An arginine on a helix of tetrapod adenylate kinase isoenzyme 1 marks the site considered here, where a nanobody's loops meet a mixture of charged and nonpolar side chains. All structures are computed, and every reported change in binding is a prediction rather than a measurement.

Target sequence: MSTEKLKNHKIIFVVGGPGSGKGTQCEKIVQKYGYTHLSTGDLLRAEVSSGSERGKMLKAIMEKGELVPLDTVLDMLRDAMVAKADVSKGFLIDGYPREVKQGEEFEKKIAPPTLLLYVDAGKETMVKRLLKRGETSGRVDDNEETIKKRLETYYKATEPVITFYKSRGIVRQLNAEGSVDEVFQQVCSHLDTL

Starting nanobody: QVQLVESGGGLAKPGGSLRLSCVATGTDLIEYSVGWYRQAPGKDRELVAEIIFAIFIIYADSVKGRFTISRDDAKNAVYLQMSDLKSEDTAVYYCNINRDEGSSSDDEGEDYWGQGTRVTVSS

Backbone model:
Amino acid sequence: MSTEKLKNHKIIFVVGGPGSGKGTQCEKIVQKYGYTHLSTGDLLRAEVSSGSERGKMLKAIMEKGELVPLDTVLDMLRDAMVAKADVSKGFLIDGYPREVKQGEEFEKKIAPPTLLLYVDAGKETMVKRLLKRGETSGRVDDNEETIKKRLETYYKATEPVITFYKSRGIVRQLNAEGSVDEVFQQVCSHLDTL
Amino acid sequence: QVQLVESGGGLAKPGGSLRLSCVATGTDLIEYSVGWYRQAPGKDRELVAEIIFAIFIIYADSVKGRFTISRDDAKNAVYLQMSDLKSEDTAVYYCNINRDEGSSSDDEGEDYWGQGTRVTVSS
């Protein structure tokens, strides 16, 4: 199937670190706007478990300890988007891109993104949320220092992607420190302009 | 019960090599992102390398070109091949698996750690 149907679709890159509340916001967007939420991790897991020819190839790659080729990840995203193009009101792309080159390849092979929603609760709030999650999970080594380091790694990896798309004027940063509904009001203010 | 057991640590000389292994029981690694962290005495724990669900690999700048992370999902194992070791690599190395990839809504992903294996690099 051609990507021509996708060129007129709303395509949203959704970026947010652990503890940002990104998943909850994506659910609410799906419910209100009729978007399709696509996670690269979930797509890969589903393809592997399906037993399709591509799933068998992916499983063999992973069993060898190799990375899935970027073109294959893009093919899975494209196929999922095309499959829903006639019924979906737009797409939320989650877990992609993780670096600028990946964003550029998405644009070349699929379509340019309409917006990038950056769900950011700030480092201190995300640390507090993750510490609270750790208290209920019972994990032995999950402490404030480890959580801070995971967040530092996240912010360092994310900054170049955000900067790149800011230069194009399509980043919409959400202050995700408030309640779920307060954050969703910000989401709506941006999506209603589309 | 999910358990991660690291092995392969020990004493090495500068310029030497070690291979760390992490074997998981109680779950299938194919469903997780996997990584190695390290903690030197008196320092914060830091990321060394991570394979994000067989899609992306991230390396700390200090180890790029010297360390290689790999996974073998058939053996339920994660490896860190360490080459050109330096005294700065001395640390306890921890295996991690996680599902922090954004997916259906859950802010509480599964995240498990091993007990660590010590690497000492000295002349």

Numbering is sequential along each chain rather than by an antibody scheme, and residues belong to the binder unless marked as the target's. Each step modifies the template, the best design so far.

The first step, S103G, removes a CDR3 side chain that grazes target S39, D42 and D94. The change counts as neutral for predicted binding and is not kept. The pose shifts, leaving G103 near target G17 and P18; I30 gains contact with target V48, while I55 loses target L44 and V73. These effects may offset one another.

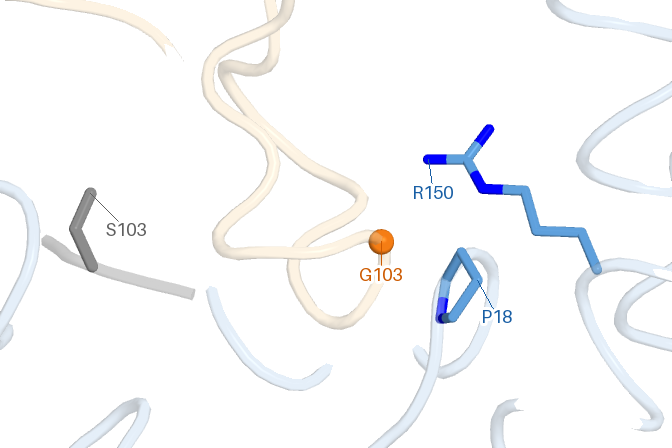
S103G near target P18 and R150, with the old binder overlaid on the new pose (old side chain gray, new orange, target residues blue). Only one of the repeated predictions is pictured each time, with dashes for its possible hydrogen bonds; some don't hold up in repeat predictions, and the text doesn't count them.

F56V replaces a CDR2 ring lying against target Y96, R98 and Q102. The variant is predicted to engage the target about as strongly as the template, which stands. Valine only brushes target L67, R98, E99 and Q102, so close aromatic packing appears dispensable here.

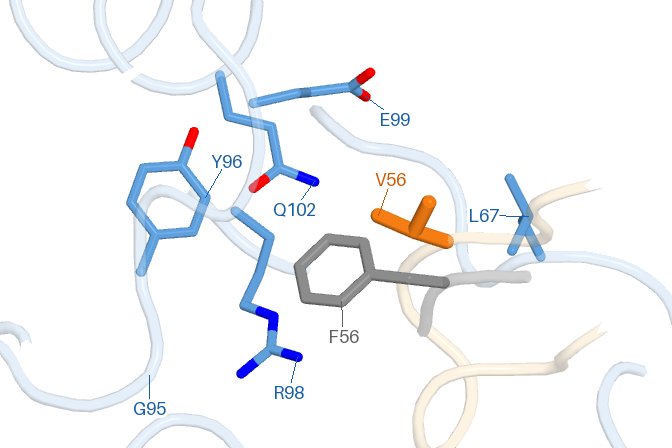
F56V with target L67, Y96, R98, E99 and Q102.

F53I alters another CDR2 ring, which rests on target G41 and R45. Introducing it increases predicted affinity, and the variant becomes the template. Isoleucine keeps the contact with target G41, and I30 now reaches target V48. The smaller, branched side chain may let the loops settle better against this helix.

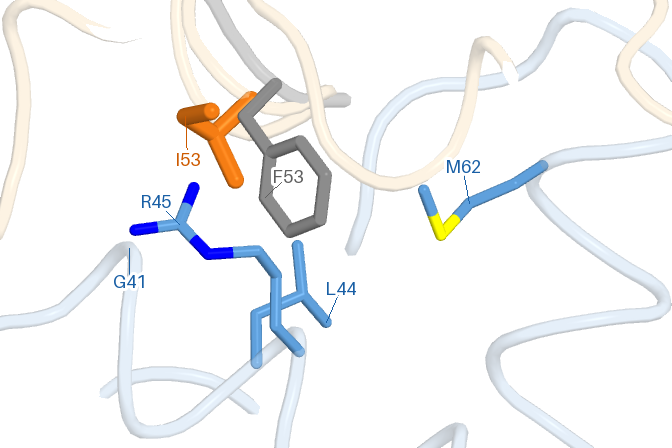
F53I with target G41, L44, R45 and M62.

The next step is F56E/E101G/S104Y/E108D. F56 contacts target R98 and Q102, and in CDR3, E101 forms a salt bridge with target R98, S104 skims target G23, T24 and E27, and E108 skims target R133. Set against the template, the variant is inferior in modelled binding and is dropped. In a shifted pose, E56 takes over the salt bridge, G101 has no stable partner, Y104 meets target R98 and Y154, and D108 remains marginal. Framework contacts with target T146 and T153 are lost, but no single change can be blamed.

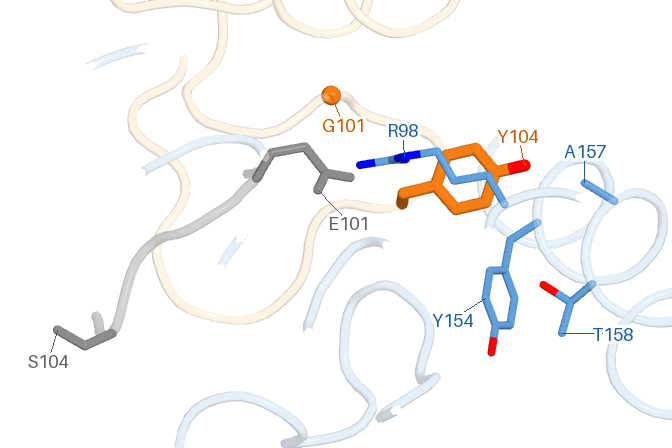
S104Y and E101G with target R98 and Y154, the old binder overlaid on the new pose.

E31N/G102L/S104N/D111E spans CDR1 and CDR3. The backbones of E31 and G102 hydrogen-bond to target R45 and S39, respectively, S104 is peripheral, and D111 pairs with target R139 and R150. When these changes are introduced, predicted binding weakens, and the template stands. N31 and L102 lie against target R45 and N104 stays peripheral, but both hydrogen bonds disappear, as do the salt bridges to target R139 and R98. These polar losses probably contribute, although the changes are not separated.

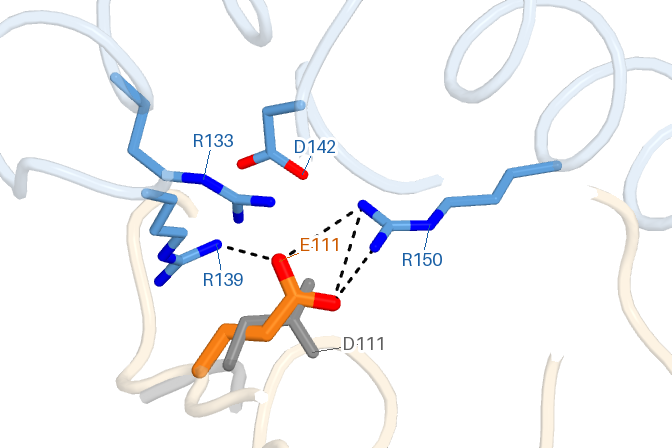
D111E with target R133, R139, D142 and R150.

R99W replaces a CDR3 arginine that sits close to the like charge of target R45. It rates as neutral for computed binding and is not adopted at this step. Tryptophan lies against target R45, an apparently favorable exchange whose lack of effect the contacts do not explain.

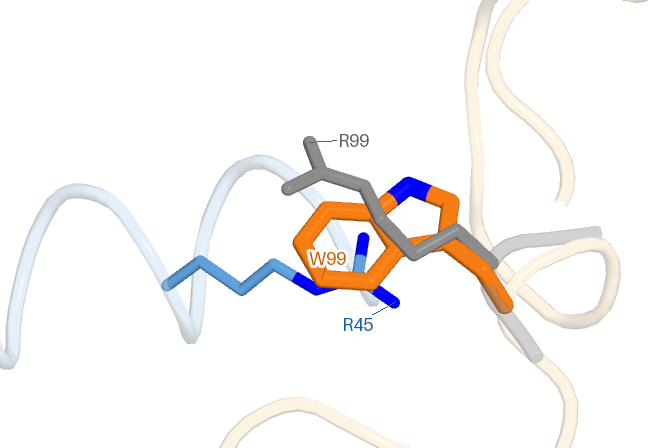
R99W beside target R45.

F56R puts a positive charge in place of the ring contacting target R98 and Q102. The variant is expected to engage the target less strongly than the template and is discarded. No reliable pose emerges, so repulsion from target R98 is only a plausible explanation.

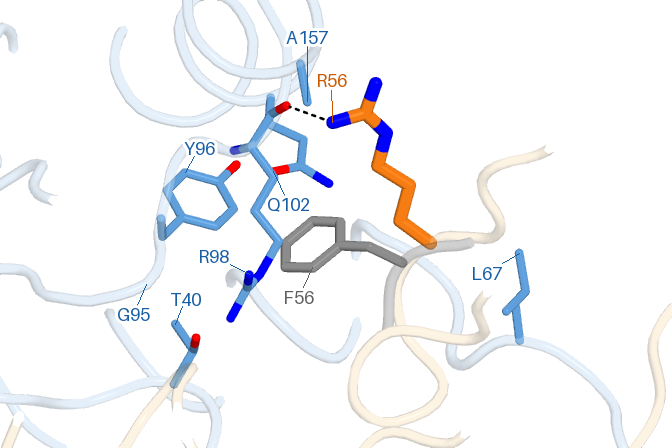
F56R with target L67, Y96, R98 and Q102.

D107Q neutralizes a CDR3 residue in slight contact with target T24 and R133. Introducing it leaves predicted affinity about the same, and it is not kept. Glutamine still grazes target R133, and framework D73 gains contact with target E63. The charge seems to contribute little.

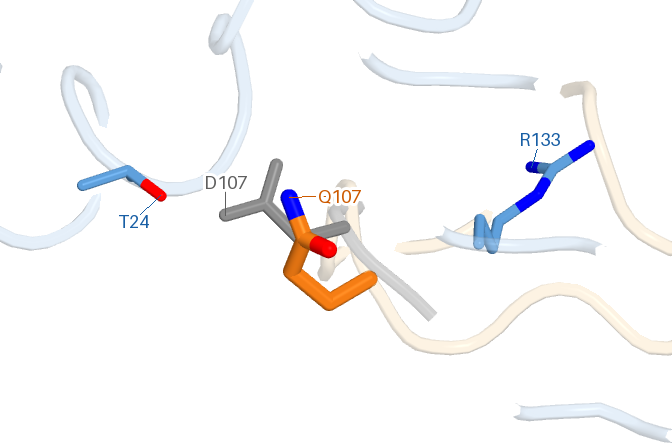
D107Q near target T24 and R133.

E108H alters the neighboring acid, which only brushes target R133. In computed binding, variant and template prove indistinguishable, so the template remains. Histidine is equally marginal, suggesting little demand on this position, although the binder's own R45 loses contact with target T146.

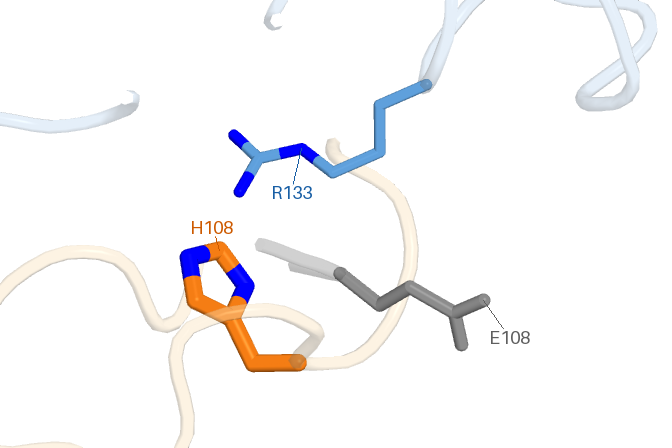
E108H near target R133, with the old binder overlaid on the new pose.

I51F enlarges a CDR2 residue that just reaches target L67. With this change, modelled binding is essentially unaltered, and the template is retained. The ring covers target G65, E66 and L67, so added contact with this loop is apparently insufficient by itself.

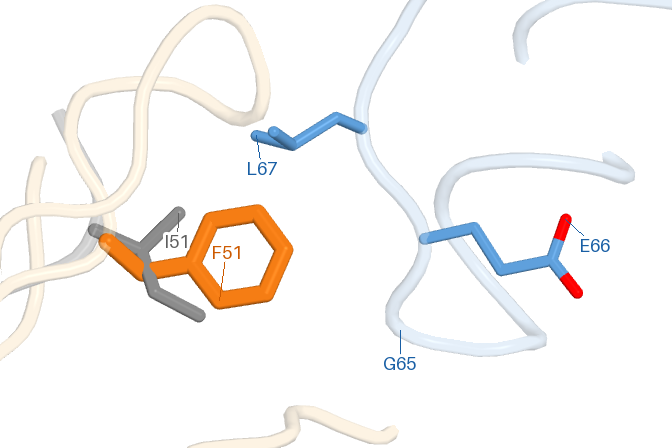
I51F with target G65, E66 and L67.

S104T adds a methyl group to the serine skimming target G23, T24 and E27. It counts as neutral in the prediction and is set aside. Threonine makes similarly glancing contact with target G23, E27 and H37, probably too little to matter.

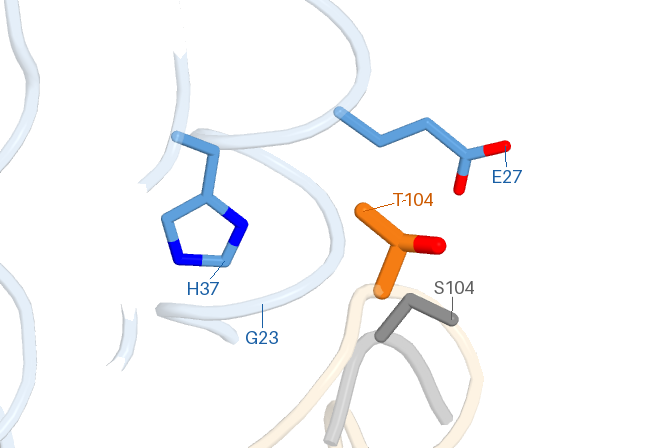
S104T near target G23, E27 and H37.

I30L/I55L/R99W/S105D involves all three CDRs. I30 contacts target V48 and M62, I55 contacts target L44 and V73, R99 lies near target R45, and S105 has no consistent partner. The variant is predicted to engage the target more strongly and becomes the template. L30 spans target K59, M62 and E63, L55 adds target T40, W99 rests on target R45, and D105 remains free. I53 also gains target R45, while F56 loses target Q102. Better nonpolar packing is a likely cause, but this step cannot apportion the credit.

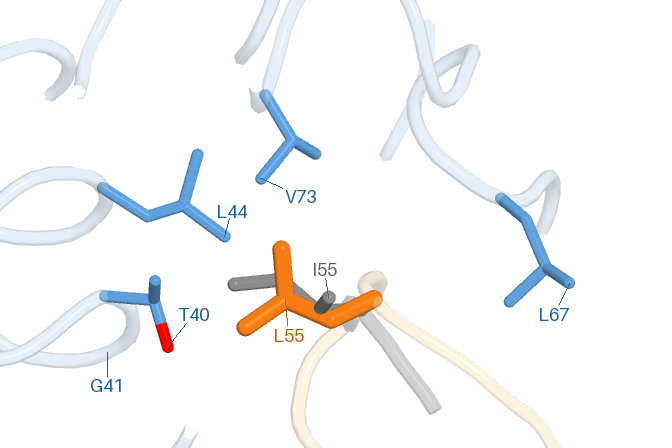
I55L with target T40, G41, L44, L67 and V73.

E31L replaces a CDR1 glutamate that lies against target R45 and hydrogen-bonds to it through the backbone. Introducing it raises predicted affinity, and it is carried forward. Leucine preserves both interactions and adds target V48, although L55 loses target V73. The hydrogen bond needs no acidic side chain, which presumably frees this position for hydrophobic contact.

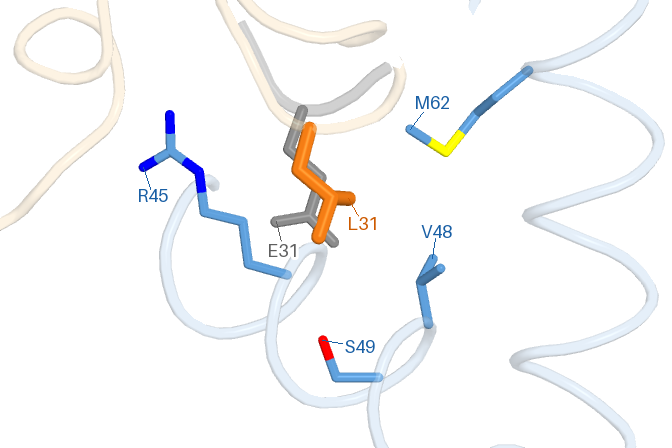
E31L with target R45, V48, S49 and M62.

L30D places an acid where leucine meets target K59, M62 and E63. Compared with the template, its predicted binding is far inferior, and it is rejected. Aspartate forms a salt bridge with target K59 but gives up the packing, and F56 loses target E99. An exposed ion pair probably cannot replace nonpolar contact with target M62.

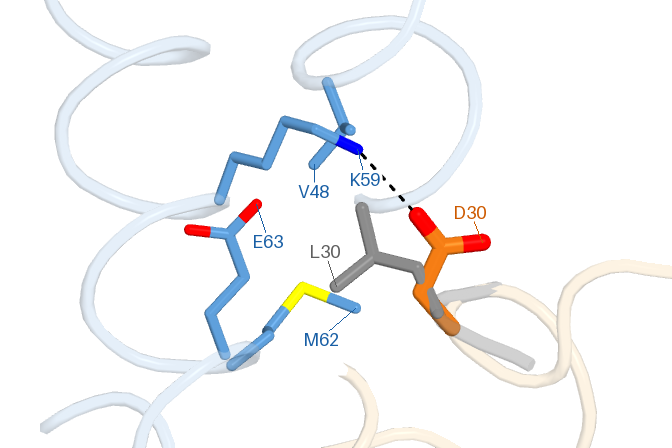
L30D with target V48, K59, M62 and E63.

L30F substitutes a ring for the same leucine, again at target K59, M62 and E63. When it is introduced, modelled binding weakens, and leucine stays. Phenylalanine contacts target V48 and M62, while L31 loses target V48, W99 loses its backbone hydrogen bond to target R45, and F56 trades target E99 for Q102. The bulkier ring may crowd its neighbors.

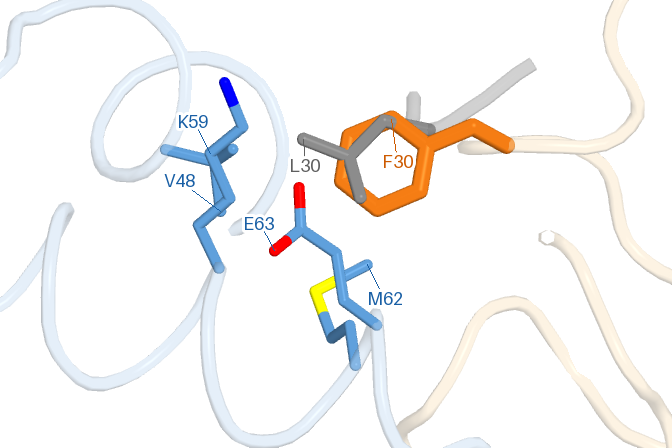
L30F with target V48, K59, M62 and E63.

W99R restores arginine where tryptophan rests on target R45 and hydrogen-bonds to it through the backbone. The reversion counts as a loss for predicted binding and is not kept. Like charges are again adjacent, and D100, D107 and D111 lose interactions with target R139 or G19. Because R99W was neutral earlier, the value of tryptophan seems to depend on the surrounding changes.

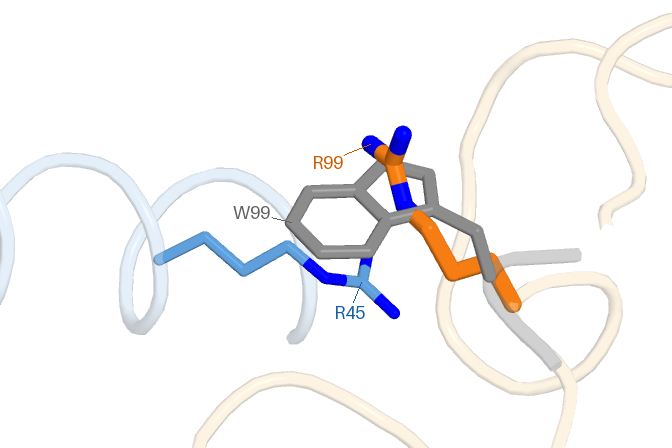
W99R beside target R45.

The best design is I30L/E31L/F53I/I55L/R99W/S105D. It is predicted to bind far better than the starting nanobody, with moderate confidence in the modelled interface.

Final sequence: QVQLVESGGGLAKPGGSLRLSCVATGTDLLLYSVGWYRQAPGKDRELVAEIIIALFIIYADSVKGRFTISRDDAKNAVYLQMSDLKSEDTAVYYCNINWDEGSSDDDEGEDYWGQGTRVTVSS

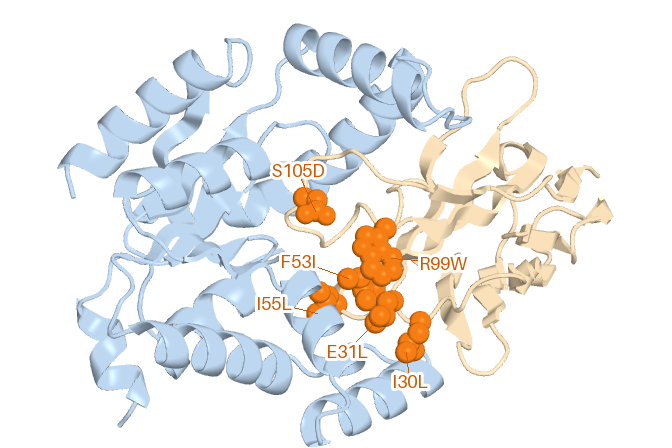
The final complex, with the target pale blue, the binder pale orange and side chains that differ from the start as orange spheres.

The predictions favor aliphatic side chains against the target helices: leucine at binder position 30 on target M62, leucine at 31 on target R45 and V48, and isoleucine at 53 on target G41, L44 and R45. Position 55 packs against target T40 and L44 with leucine, although that change is never isolated. With these in place, tryptophan is preferred to arginine at 99. Position 56 accepts phenylalanine or valine beside target R98. The final model also retains a backbone hydrogen bond from A54 to target V68 and salt bridges from D100 and D111 to target R139, whereas single changes at 51, 103, 104, 107 and 108 make little difference. The predictions disfavor aspartate or phenylalanine at 30 and positive charge facing the target's arginines at 56 or, in the final setting, at 99.